The target was an ArsR/SmtB family transcription factor from Bacillaceae, with the sequence: MKLANCASDITEDQLKHVYHKVHQTNTSSVSNLFKVLADPTRVKIAQALTIEDELCVCDVAAIMEVSVATASHHLRTLKQYGLTNVRKQGKISYYSLDDHHIVRLIQMAVEHEEKLEALS

The starting design was a 66-residue minibinder, with the sequence: GPNRAMLNAMARFVEEELPEALREIDPERLRITFIIAIPFVIIFKRQGYSDEEIDEFVRRVEEAVQ

The site was a mostly helical surface of the target, comprising a patch around Leu33, Phe34 and Leu37, the loop residues Tyr81 to Leu83, Asp98 and Asp99, and the helix from His100 to Leu119. The binder initially met it with its second and third helices. All structures and effects on binding described here came from computational prediction, not from laboratory tests. Each design was compared with the parent sequence, meaning the best design up to that point.

With F34D, the binder was predicted to bind the target worse. Binder Phe34, in helix 2, had packed against target Leu105, Met108 and Ala109, and the mutant could not be placed with confidence. A short, charged side chain probably could not replace an aromatic ring on this nonpolar surface.

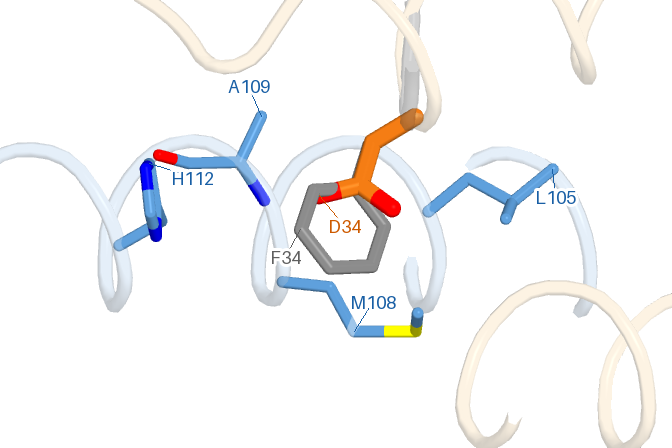
F34D is shown with target Leu105, Met108, Ala109 and His112, with the old side chain in gray, the new one in orange and target residues in blue. Throughout, dashed lines are the polar contacts of just the one model drawn; the text follows the consensus of the predictions, so the two can differ.

As a result of P39G, predicted affinity held about level. Binder Pro39, in helix 2, had rested on target Leu33, Phe34 and Leu37, whereas glycine only grazed Leu33. Binder Ile35 gained target Phe34 and binder Ile42 gained target Gly82, while some packing elsewhere was lost. The proline ring appeared dispensable, but the mutation was not retained.

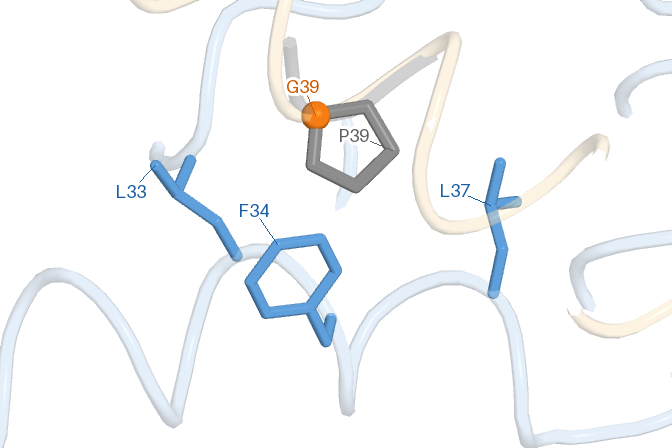
P39G is shown with target Leu33, Phe34 and Leu37.

Introduced into the parent sequence, P27K and D55E together produced a predicted loss in binding. Binder Pro27, in helix 2, had made no stable target contact, while Asp55, in helix 3, had hydrogen-bonded to and packed against target His101. The double mutant had no reliable binding mode, and the loss could not be assigned to either mutation.

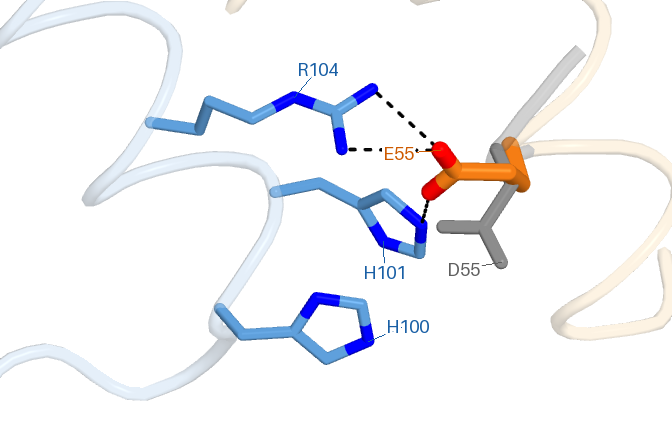
D55E is shown with target His100, His101 and Arg104.

K45D left the design a far weaker binder in the prediction. Binder Lys45, late in helix 2, had formed salt bridges with target Asp98 and Asp99, and the model found no convincing complex without it. Aspartate would remove that attraction and probably be repelled by the acidic loop.

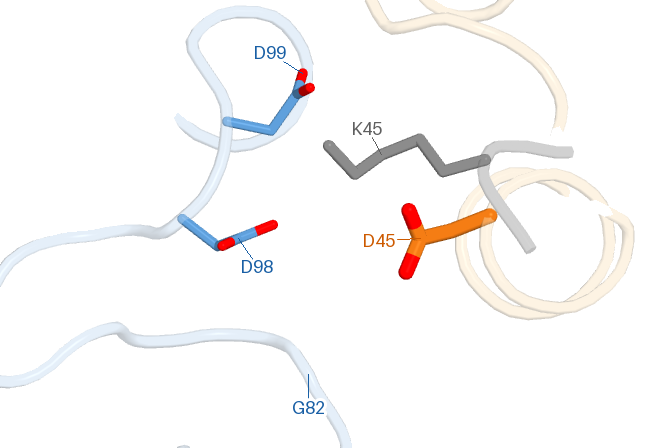
K45D is shown with target Gly82, Asp98 and Asp99, with the variant superposed on the earlier design's pose.

When I42H was made, the binder was expected to bind far worse. Binder Ile42, in helix 2, had sat among target Leu33, Leu83 and Ile102; the mutant's position on the target was uncertain. This aliphatic pocket likely suited a polar imidazole poorly, since it offered little to satisfy the ring's hydrogen-bonding nitrogens.

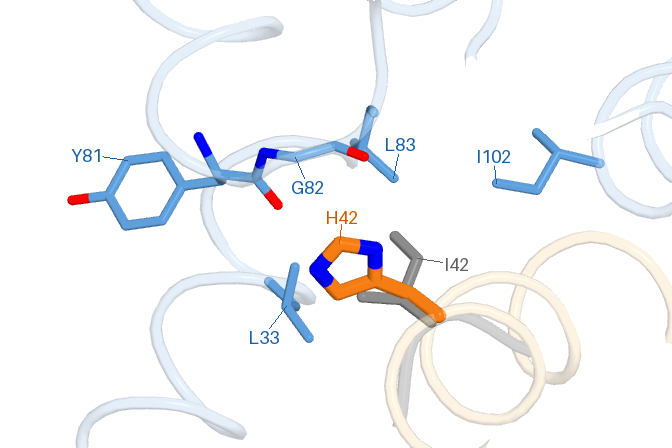
I42H is shown with target Leu33, Tyr81, Gly82, Leu83 and Ile102.

As a result of I38A, computed affinity decreased. Binder Ile38, in the middle of helix 2, had bridged target Leu37, Ile102, Leu105 and Ile106. No dependable arrangement emerged for the alanine design, whose methyl group was presumably too small to fill this hydrophobic space.

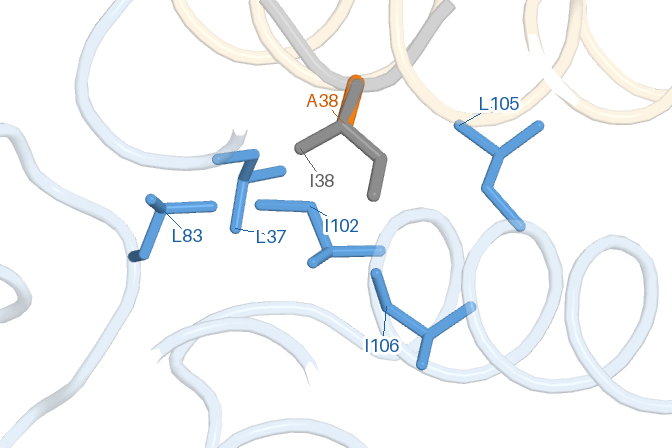
I38A is shown with target Leu37, Leu83, Ile102, Leu105 and Ile106.

In the parent sequence, K45P produced a large predicted loss in binding. The complex could not be modelled confidently. Proline, like aspartate, lacked the positive charge that had paired binder Lys45 with target Asp98 and Asp99, and it may also have distorted helix 2.

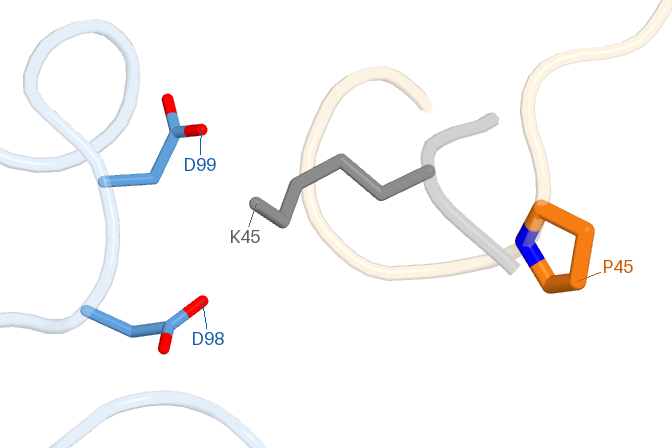
K45P is shown with target Asp98 and Asp99, with the variant superposed on the earlier design's pose.

R31E left the design a stronger predicted binder. Binder Arg31, early in helix 2, had packed against target His112 and Glu113 and formed a salt bridge with the latter. Glu31 packed against target Ala109 and His112 but lay close to the like charge of Glu113, and binder Asp51 lost its packing on target His101. Trading a salt bridge for a potential repulsion would normally be unfavorable, so the contacts did not explain the gain. This design became the parent sequence.

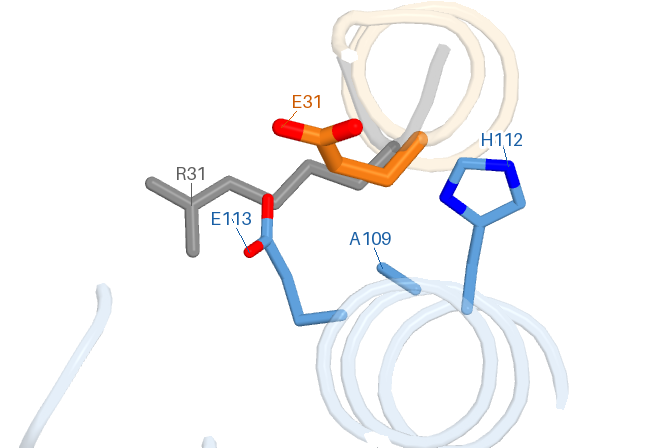
R31E is shown with target Ala109, His112 and Glu113.

With both A37F and I38V, the binder was predicted to bind worse. In helix 2, binder Phe37 contacted target Leu105, as alanine had, and reached no new partner. Binder Val38 kept target Leu37, Ile102 and Leu105 but exchanged Ile106 for Leu83. Binder Leu30 and Glu31 lost target His112, although Pro27 gained target Leu116 and Asp55 a hydrogen bond to target His100. Either the added bulk at 37 or the reduced volume at 38 could have been responsible.

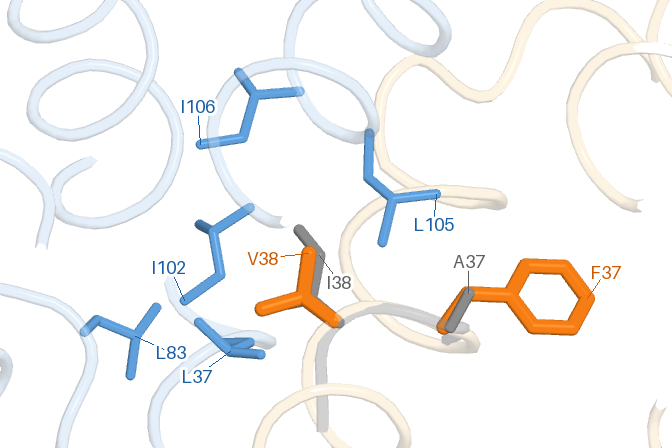
I38V and A37F are shown with target Leu37, Leu83, Ile102, Leu105 and Ile106.

As a result of V41A and E62Q, modelled affinity decreased sharply. Binder Val41, in helix 2, had packed against target His101, and Glu62, in helix 3, had formed a salt bridge with target Arg104 and touched Met108. The design yielded no trustworthy complex. One mutation removed nonpolar bulk and the other a complementary charge, and their effects could not be separated.

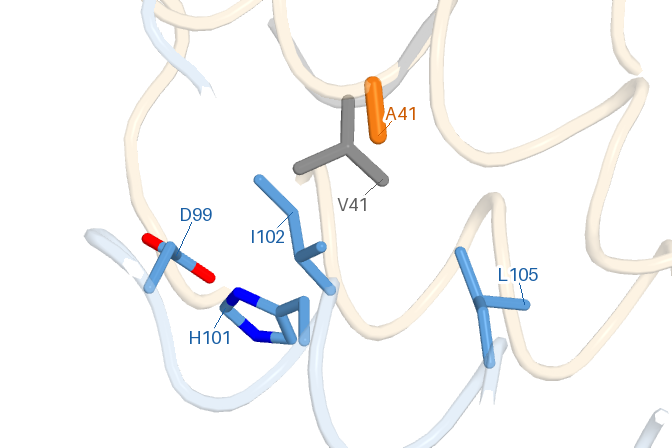
V41A is shown with target Asp99, His101, Ile102 and Leu105, with the variant superposed on the earlier design's pose.

Introduced into the parent sequence, F40Q produced a large loss in computed binding. Binder Phe40, in helix 2, had packed against target Phe34, whereas glutamine made no persistent target contact. Binder Glu28 also lost target Leu116, and Glu31 lost target Ala109 and His112. Such distant changes suggested that the ring helped to position the helix.

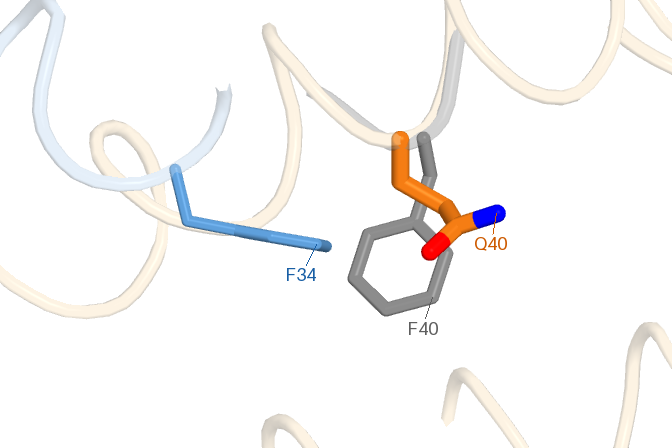
F40Q is shown with target Phe34.

I38D and F40W together left the design a far weaker binder in the model. No credible placement was obtained, so the former contacts of binder Ile38 and Phe40 could not be followed. Burying a carboxylate among the target's leucines and isoleucines was a plausible cause, but the larger ring at 40 may also have contributed.

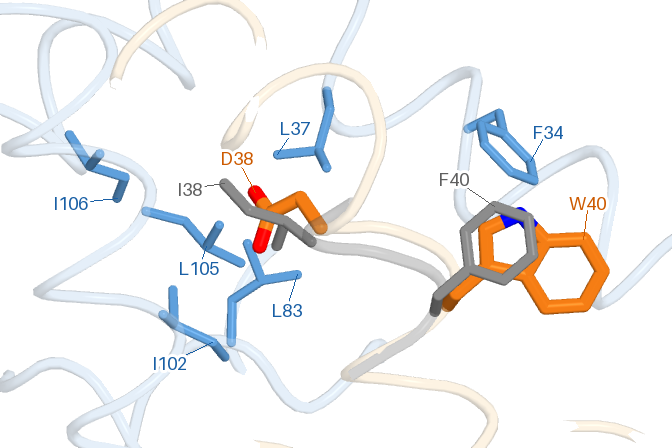
I38D and F40W are shown with target Phe34, Leu37, Leu83, Ile102, Leu105 and Ile106, with the variant superposed on the earlier design's pose.

When F40M was made, the binder was expected to bind worse. Binder Met40 did not hold the contact with target Phe34, which binder Ile43 picked up, and binder Glu28 and Glu31 lost the same packing as with glutamine. The penalty was smaller than for F40Q, suggesting that hydrophobicity at 40 helped but did not fully substitute for the shape of phenylalanine.

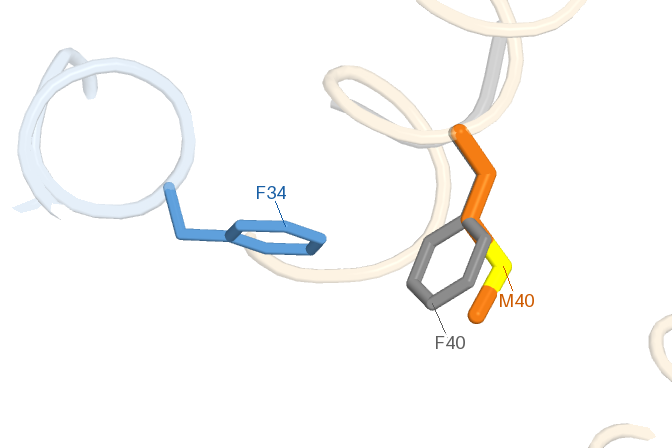
F40M is shown with target Phe34.

As a result of I25R, predicted affinity increased. Binder Ile25, in the loop before helix 2, had made no lasting target contact, while arginine lightly touched target Leu116 and Leu119. Binder Leu22, Pro27 and Leu30 now packed against target Leu116, and the packing of binder Glu28 and Glu31 was lost. The gain may have come from this more hydrophobic cover for Leu116 rather than from the arginine's own contacts. The mutation joined R31E in the parent sequence.

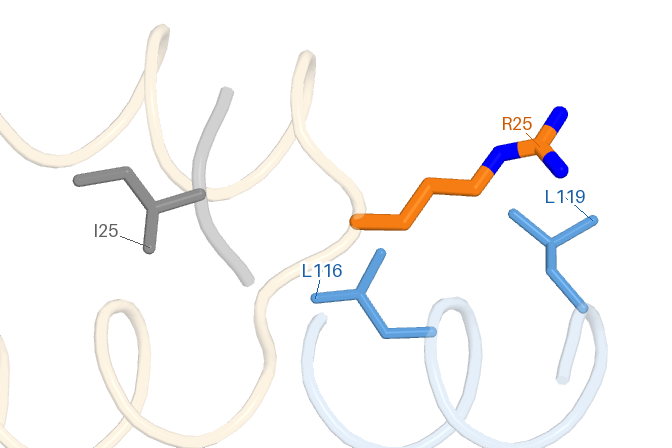
I25R is shown with target Leu116 and Leu119, with the old binder superposed on the new pose.

Added to the parent sequence, V65I produced essentially no net change in predicted binding. Both valine and isoleucine, at the end of binder helix 3, packed against target His112, while binder Ile42 lost its contact with target Leu33. The extra carbon found no new partner, and Val65 was kept.

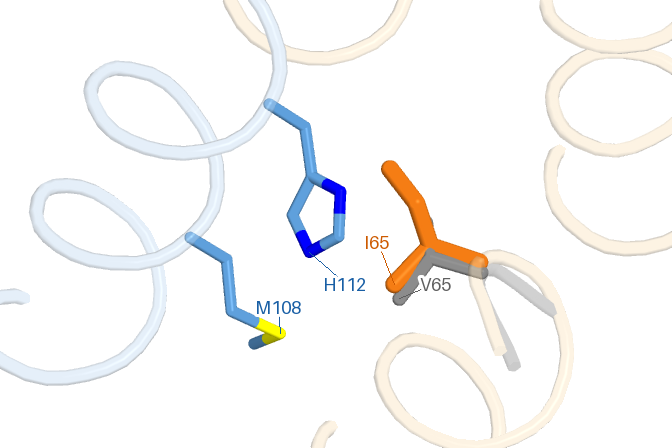
V65I is shown with target Met108 and His112.

P39A and D55E together left the design a stronger binder in the prediction. Binder Ala39 kept target Leu33 and Phe34 but not Leu37. The longer Glu55 retained the hydrogen bond to target His101, packed against it and formed a new salt bridge with target Arg104. Binder Ile35 gained target Ala38 and Ile36 gained target Phe34, whereas binder Ile38, Phe40 and Val41 lost target Ile106, Phe34 and His101, respectively. Alanine may have regularized helix 2, and the salt bridge may have helped, but neither mutation was tested alone. D55E had also appeared in a weaker predicted binder alongside P27K, so it did not ensure a gain. Both mutations were retained.

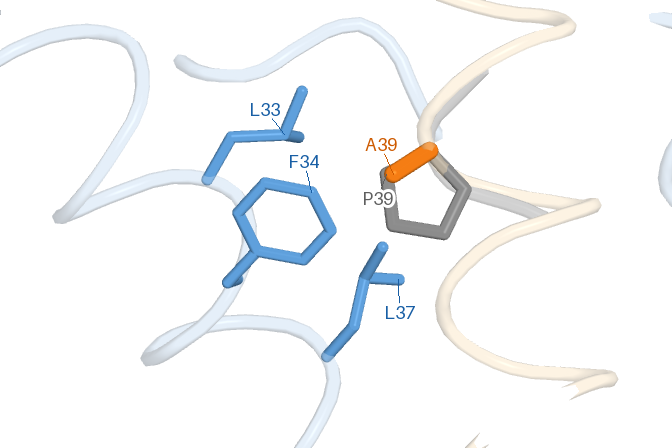
P39A is shown with target Leu33, Phe34 and Leu37.

This design, carrying I25R, R31E, P39A and D55E, was the best overall. It had a confidently modelled interface and was predicted to bind far better than the starting design. Its sequence was: GPNRAMLNAMARFVEEELPEALRERDPERLEITFIIAIAFVIIFKRQGYSDEEIEEFVRRVEEAVQ

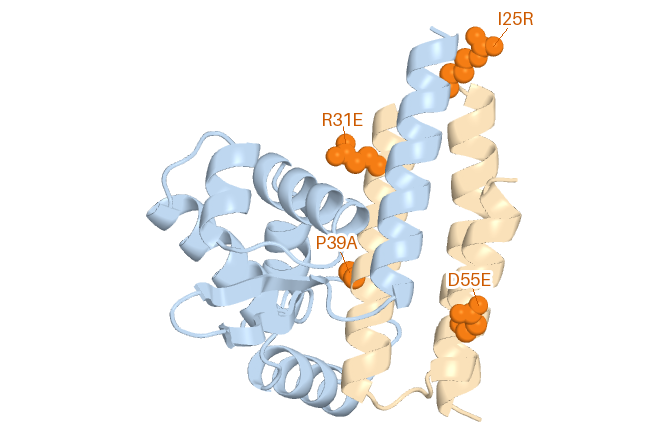
The whole final complex is shown with the target in pale blue, the binder in pale orange and the side chains that differ from the start as orange spheres.

Overall, the predictions favored a hydrophobic face on binder helix 2, with Phe34 against target Met108 and Ala109, Ile38 against target Leu37 and Leu105, and Ile42 among target Leu33, Leu83 and Ile102. They also favored phenylalanine at binder position 40, although its direct contact was absent from the final model and its role may have been structural. Binder position 39 accepted small residues, and 65 accepted valine or isoleucine.

Around this core, the predictions favored a positive Lys45 facing target Asp98 and Asp99. The best design also presented Glu55 and Glu62 to target Arg104, although neither was tested in isolation. Arg25 was preferred, accompanied by packing of binder Leu22 and Leu30 on target Leu116, and Glu31 was preferred for reasons the contacts did not reveal. The changes to avoid, according to the predictions, were charged or polar residues at binder positions 34, 38, 40 and 42, a smaller side chain at 38, and replacement of Lys45 with an acid or proline.